Interviewer: What is the target?

Designer: A cupin domain-containing protein from an unclassified Rathayibacter, possibly just one domain of it. The site includes a strand and the loop that follows.

Interviewer: The target sequence is MAGGPGRRTEAYLFTAQPGQSDDVDFVHQGEEFVFVTEGTAMLTYADGASHTVSAGESITIETSRPHRWSVPADAGGAARYLLVTTPPGAPAG

The starting 64-residue minibinder is SPPRLVLYSATVIVKKPGKPILEVTALRAEDVYDVSPEARRRYEEALRERAKEMLRRRGWIVLN

Predicted structure:
């Protein structure tokens, strides 16, 4: 069946202050691209691995790996980041 | 005439106990035929509700 609900990329611009964090891990199908325009954001996986992403940097991750985003409490200011993600998809046709 | 590419946006303000507020602006680009202000308002209201749903699923309390 052509024309079923297609997967759509969703984009969100986050403005997050130091000490901000997701409370729970997120898991969904697809990939997530984050580009930081200001400050520093931190990505933490459920297994404890973490990555810092600073202004001008980007990262693409597989979102099937449980993860959460935060801004370190000792950051010097807010982080602004564009998060582009694939929502849970409908089956193709 | 061909559809026009329009950028839609909606801003949601959320909070969790003990955390600072978080500002989230949902963005969506669509090729649309109806570019009226009424269509924009309707689309952006729906976009805001989608963003609220996503944020509530992540444990946030919506303030607006």
């Amino acid at each position: 069946m052509a024309g079923g609900p297609g997967r759509r990329t969703e984009a969100y611009l986050f403005t997050a202050q130091p000490g901000q964090s997701d409370d729970v891990d997120f898991v969904h199908q697809g990939e997530e691209f984050v580009f930081v325009t200001e400050g520093t954001a931190m990505l933490t996986y459920a297994d404890g691995a973490s990555h810092t992403v600073s202004a001008g940097e980007s990262i693409t991750i597989e979102t099937s790996r449980p993860h959460r985003w935060s801004v370190p409490a000792d950051a010097g200011g807010a982080a602004r980041y564009l998060l582009v993600t694939t929502p849970p998809g409908a089956p193709a046709g | 005439s061909p559809p026009r590419l329009v950028l839609y946006s909606a801003t949601v303000i959320v909070k969790k106990p003990g955390k600072p507020i978080l500002e989230v602006t949902a963005l969506r680009a669509e090729d649309v035929y109806d570019v009226s202000p009424e269509a924009r308002r309707r689309y952006e209201e729906a976009l805001r509700e989608r963003a609220k749903e996503m944020l509530r699923r992540r444990g946030w309390i919506v303030l607006n």

How do they meet?

Designer: The binder's second strand pairs with the target's A11, L13 and T15, while its helix reaches the target's E10, Y12 and F26. All structures and binding effects here are computed, not measured. Each mutant is compared with the parent, the best binder so far.

Interviewer: What do E23D and T25I do together?

Designer: These binder positions make backbone hydrogen bonds to the target's T15 and L13, respectively. The mutant is a poorer predicted binder. I25 keeps its bond and packs against L13, but D23 loses its bond. Weaker strand pairing may be responsible, though neither edit is isolated.

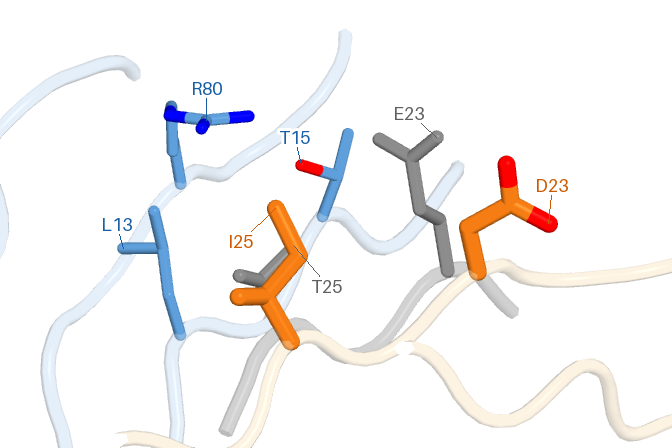
E23D and T25I near the target's L13, T15 and R80, with old side chains gray, new ones orange and target residues blue. These views use one predicted model apiece and draw its polar contacts as dashes; the text counts only contacts that most of the models share.

Interviewer: And V24I?

Designer: V24 rests against the target's Y12 and F14. The edit is predicted to destabilize the complex severely, leaving no reliable placement for the binder. Perhaps those rings leave no room for another carbon.

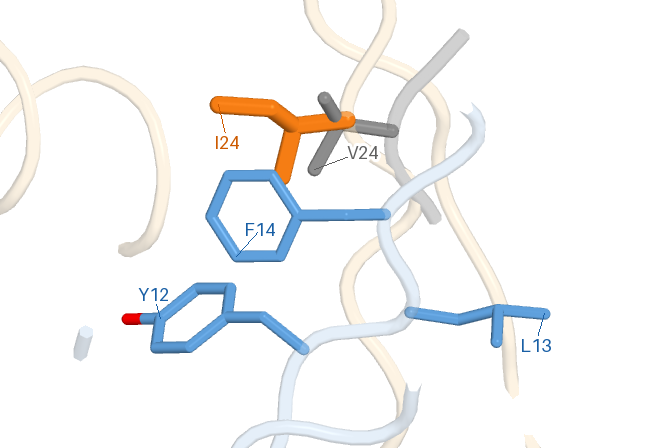
V24I beside the target's Y12, L13 and F14.

Interviewer: How about L22I with Y43H?

Designer: L22 nestles against the target's F14, A16 and Q20; Y43 has no lasting target contact. The pair is expected to hurt badly. The binding arrangement becomes uncertain, and either edit could be the cause.

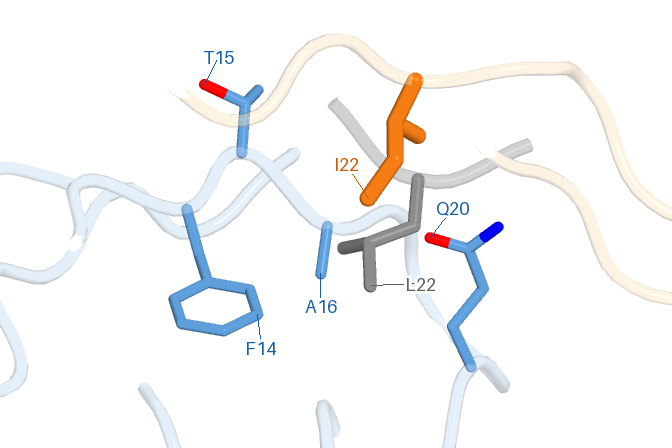
L22I with the target's F14, T15, A16 and Q20.

Interviewer: What happens with K16H?

Designer: K16 lies against the target's D23 and forms a salt bridge with it. The modelled interface deteriorates sharply. With no dependable structure, I can't tell whether the lost charge or the ring's shape matters.

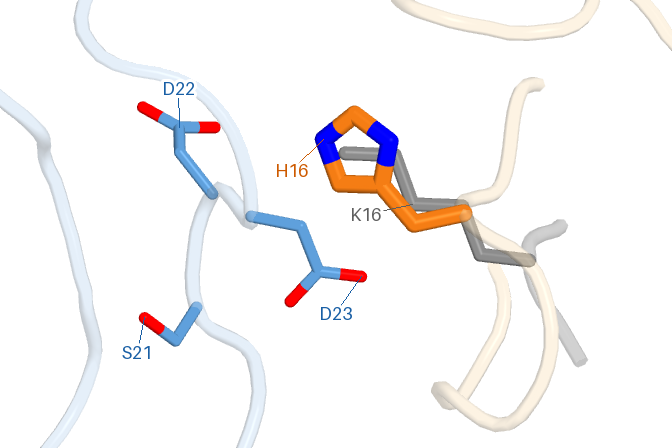
K16H near the target's S21, D22 and D23.

Interviewer: And P20Q?

Designer: The binder's P20 touches the target's Q17 and Q20, and its backbone hydrogen-bonds to the latter. This is a much poorer predicted binder, with no convincing docked position. Proline's rigidity may hold the binder's loop in shape.

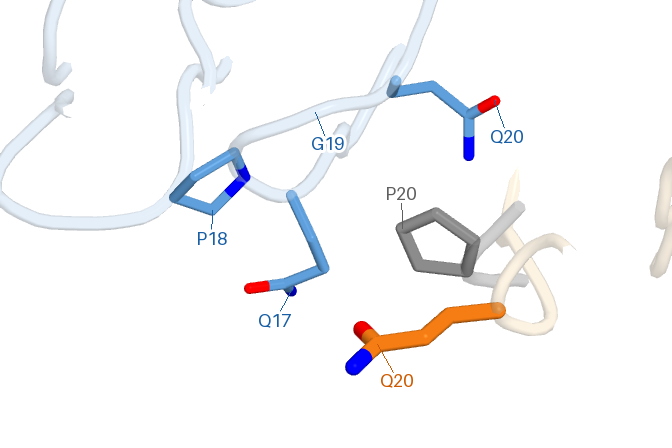
P20Q, overlaid on the parent's pose, with the target's Q17 through Q20.

Interviewer: What about L27H with E30M?

Designer: L27 contacts the target's A11 through both packing and a backbone hydrogen bond; E30 has no regular target partner. Together the edits are expected to hurt greatly. The predicted arrangement is too uncertain to show why.

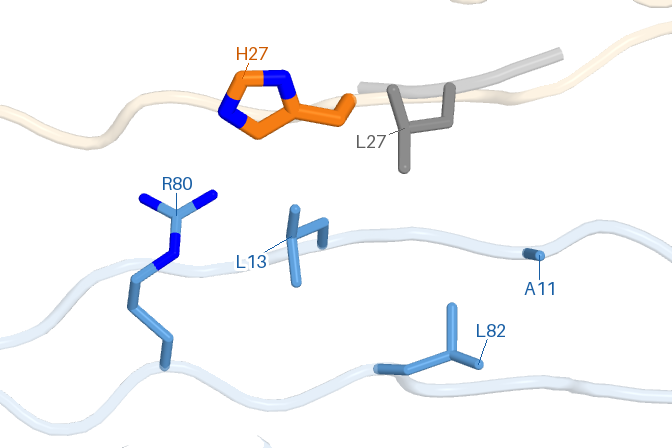
L27H among the target's A11, L13, R80 and L82.

Interviewer: And W60Y?

Designer: W60 leans on the target's Q20. The modelled interface improves, and this mutant becomes the parent. Y60 hydrogen-bonds to the target's Q20 and D22, although the binder's P20 loses its backbone bond. A ring tipped with a hydroxyl seems to suit this polar loop.

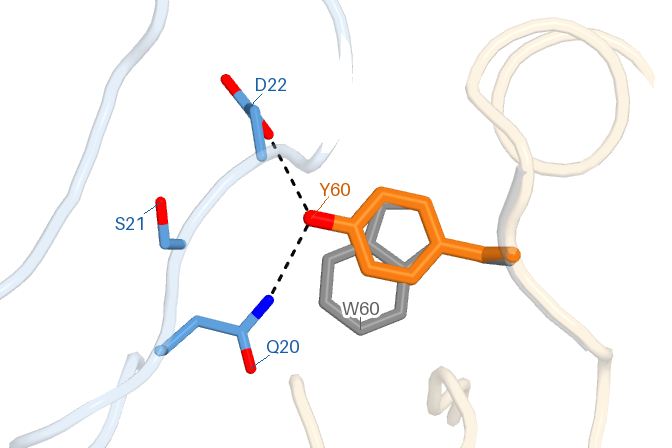
W60Y beside the target's Q20, S21 and D22.

Interviewer: What does L22F do?

Designer: It replaces the leucine lying against the target's F14, A16 and Q20, and is predicted to destabilize the complex strongly. No trustworthy pose emerges. A rigid ring probably fits this space badly.

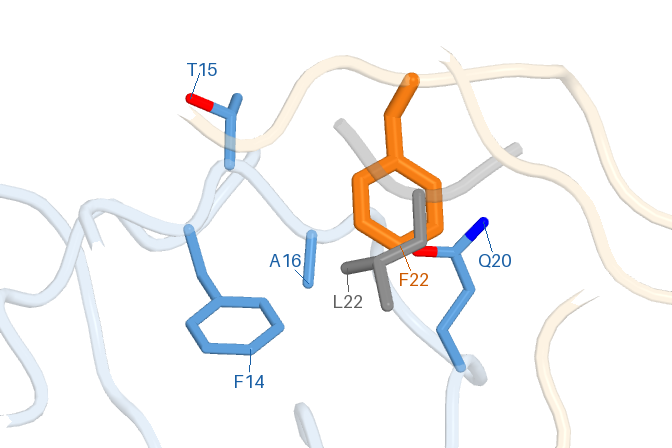
L22F with the target's F14, T15, A16 and Q20.

Interviewer: And L22I with E53R?

Designer: L22 has those same partners, while E53 has no consistent target contact. The result is a far poorer predicted binder. The binder shifts, I22 only grazes the target's T15, A16 and Q20, and R53 finds no partner. Lost packing at position 22 is a plausible but unproven cause.

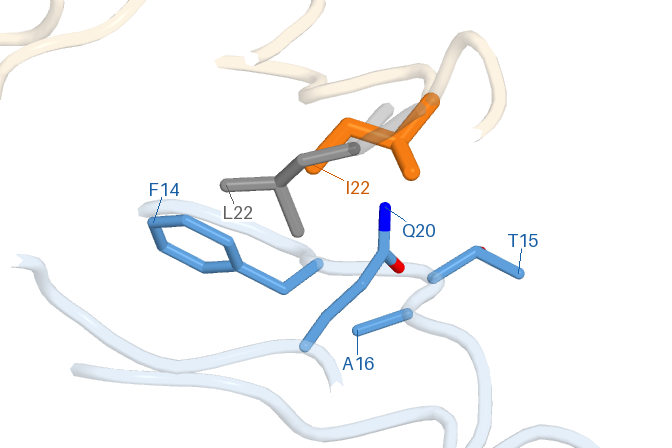
L22I near the target's F14, T15, A16 and Q20.

Interviewer: How does I21S with R58E fare?

Designer: I21 brushes the target's T15 and Q17, and R58 lies on its F26. The pair is expected to hurt. S21 remains marginal, while E58 leaves F26 and just skims the target's V24. A negative charge may be unwelcome near the target's aspartates, though the serine could contribute too.

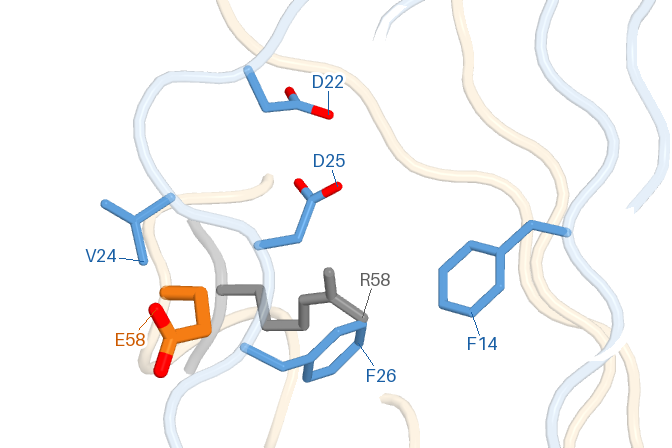
R58E with the target's F14, D22, V24, D25 and F26.

Interviewer: And L22Q?

Designer: Starting from leucine packed against the target's F14, A16 and Q20, the modelled interface deteriorates greatly. Q22 hydrogen-bonds to the target's Q20 and T15 backbone, but the binder moves and its E23 loses the strand bond to T15. Polar contacts apparently cannot replace the nonpolar fit.

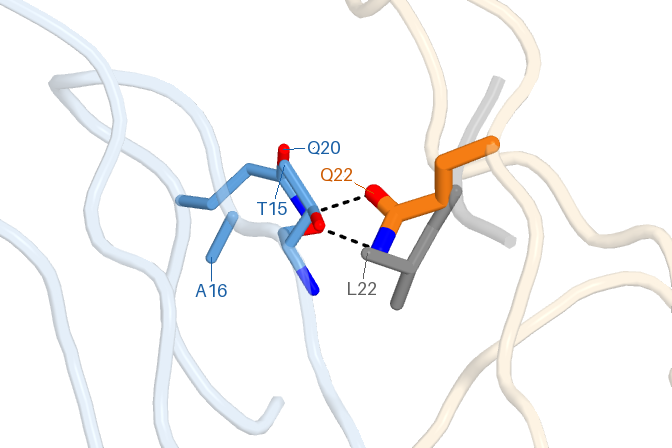
L22Q, with the parent overlaid on the new pose, near the target's T15, A16 and Q20.

Interviewer: What about L22A?

Designer: This shortens the same leucine, and the mutant is a much poorer predicted binder. A22 still touches the target's A16 and Q20 but no longer reaches F14, probably leaving a gap. The binder's Y60 also loses its bond to Q20.

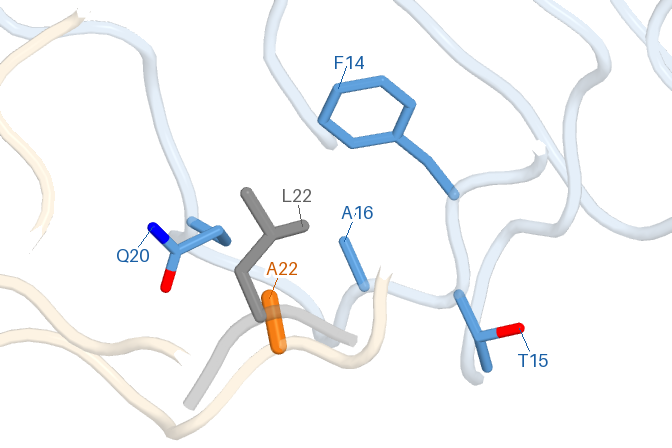
L22A beside the target's F14, T15, A16 and Q20.

Interviewer: And K19Q with A39S?

Designer: In this parent, K19 only grazes the target's G19, Q20, S21 and D23, and A39 has no steady partner there. The pair is predicted to stabilize the complex, so both are kept. Q19 packs against the target's Q20 and hydrogen-bonds to its S21 backbone, while S39 makes no lasting contact. The amide may suit that loop, but its effect isn't isolated.

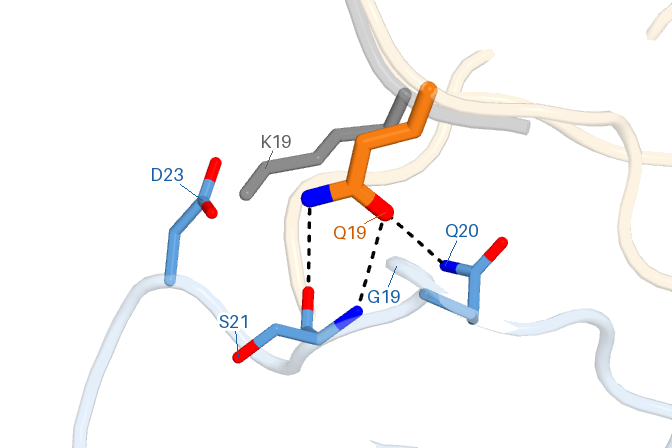
K19Q with the target's G19, Q20, S21 and D23.

Interviewer: What comes of P20S?

Designer: The binder's P20 now rests on the target's Q17. The edit is expected to hurt severely. Serine makes a backbone hydrogen bond to the target's Q20 but loses the Q17 packing. As with glutamine, a floppier loop is a likely cost.

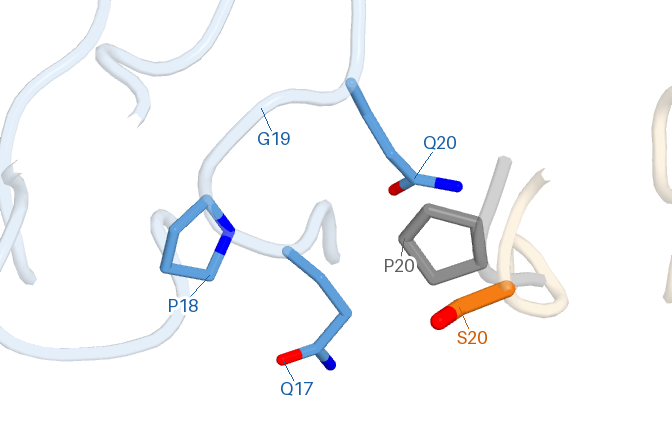
P20S near the target's Q17 through Q20.

Interviewer: And K16V?

Designer: K16 currently hydrogen-bonds to the target's S21 backbone, besides its packing and salt bridge with D23. The mutant is a better predicted binder and takes over as parent. V16 keeps only the packing, but the binder's R58 gains a salt bridge to the target's E32, and Y60 engages the target's D22 more closely. So the charge is dispensable; compact valine may let the neighborhood settle where histidine doesn't.

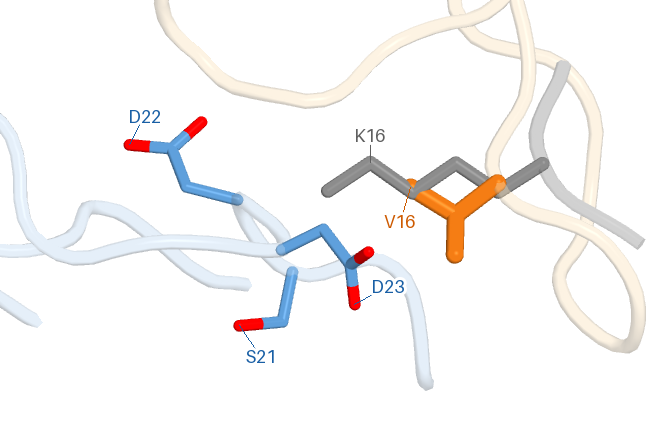
K16V beside the target's S21, D22 and D23.

Interviewer: How about A51G with E53R?

Designer: A51 sits against the target's Y12, and E53 has no regular target contact. The modelled interface is about as good as before, and the parent stays. G51 scarcely reaches Y12, and R53 remains unpartnered. The methyl group may matter little, or the edits may offset each other.

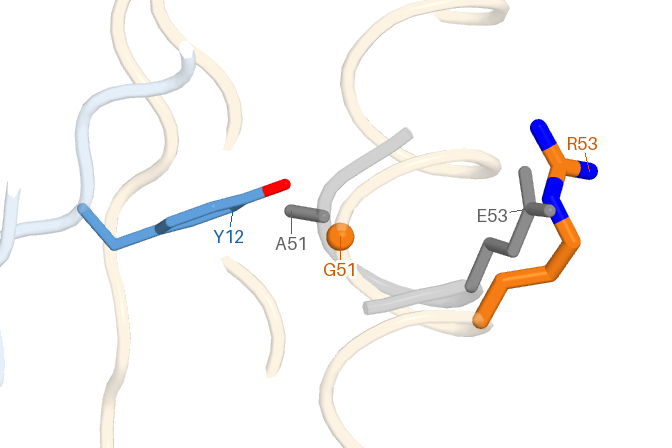
A51G and E53R with the target's Y12.

Interviewer: And E23H with R57L?

Designer: The binder's E23 pairs with the target's T15 backbone, and R57 lies against the target's F26 and P88. The edits are predicted to destabilize the complex greatly. In a shifted pose, L57 packs against the target's V24, F26 and P91, but H23 loses contact and the binder's Q19 loses its bond to the target's S21. As in the E23D mutant, strand pairing suffers, though neither edit can be blamed alone.

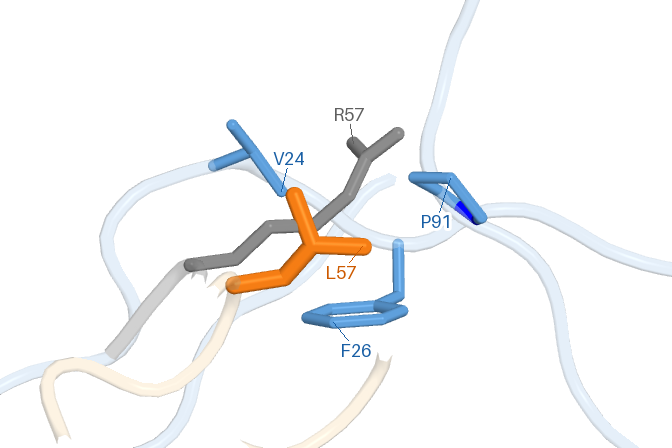
R57L, with the parent overlaid on the new pose, near the target's V24, F26 and P91.

Interviewer: What about L22I alone?

Designer: Leucine still meets the target's F14, A16 and Q20. The modelled interface deteriorates sharply. Isoleucine keeps all those partners, and the binder's Y60 loses its bond to the target's D22 backbone. That hardly explains so large an effect; branching closer to the backbone may spoil the fit.

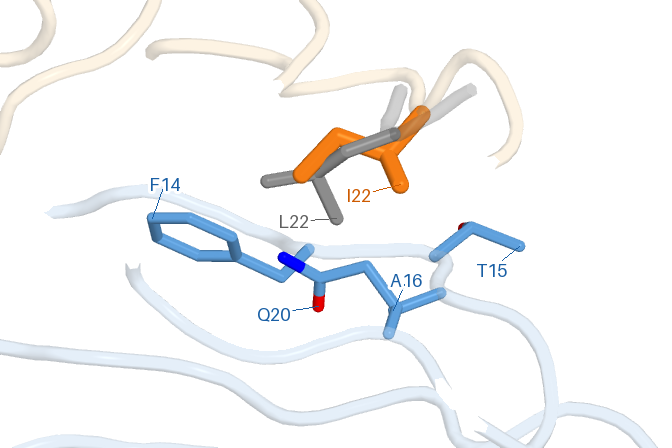
L22I against the target's F14, T15, A16 and Q20.

Interviewer: And V14A with E53R?

Designer: Neither V14, in the binder's first strand, nor E53, in its helix, steadily touches the target. The pair is expected to help, and both are carried forward. The new residues make no lasting target contact either, so contacts don't explain the gain, and neither edit earns sole credit.

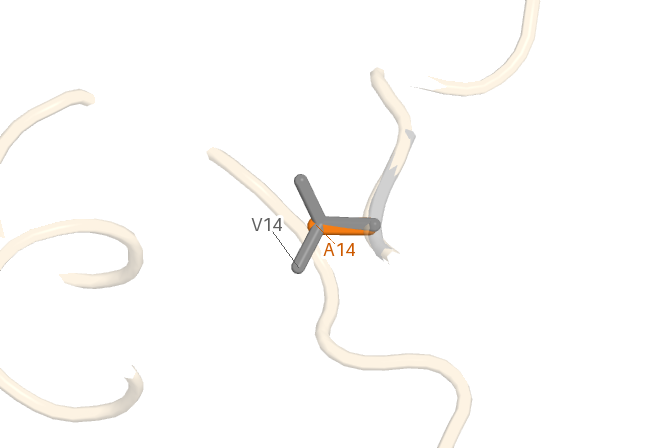
V14A, with no target residue close enough to be drawn.

Interviewer: Which design comes out best?

Designer: That mutant, carrying V14A, K16V, K19Q, A39S, E53R and W60Y. It is a far better predicted binder than the start, with a confidently modelled interface.

Its sequence is SPPRLVLYSATVIAKVPGQPILEVTALRAEDVYDVSPESRRRYEEALRERAKRMLRRRGYIVLN

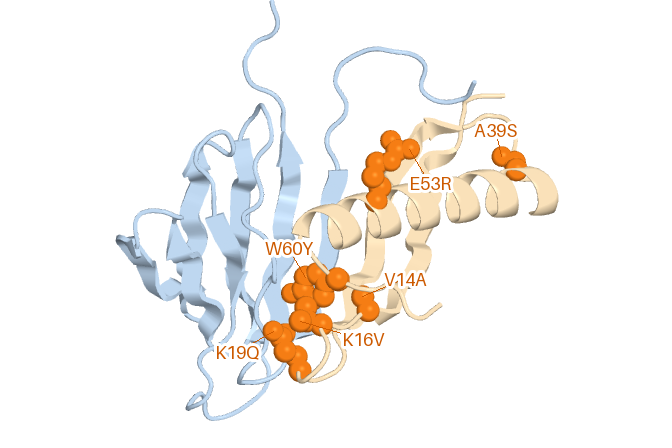
The final complex, with the target pale blue, the binder pale orange and the changed side chains as orange spheres.

Interviewer: So what does this target want from a binder?

Designer: The predictions favor a strand whose positions 23, 25 and 27 pair with the target's T15, L13 and A11. Nonpolar side chains cover the target's Y12 and F14, and shape matters: leucine at 22 and valine at 24, with the helix's M54 and L55 alongside.

Facing the target's polar loop, they favor valine at 16, proline at 20 and a hydrogen-bonding tyrosine at 60, with support for glutamine at 19 from a paired edit. In the final model, the binder's R50 forms a salt bridge with the target's E10, its R58 does so with D22 and E32, and its R57 lies on the target's F26.

The predictions argue against replacing the binder's L22 or P20, enlarging its V24, or putting histidine at 16. Less certainly, they disfavor an acid at 58 and edits that disturb the strand pairing.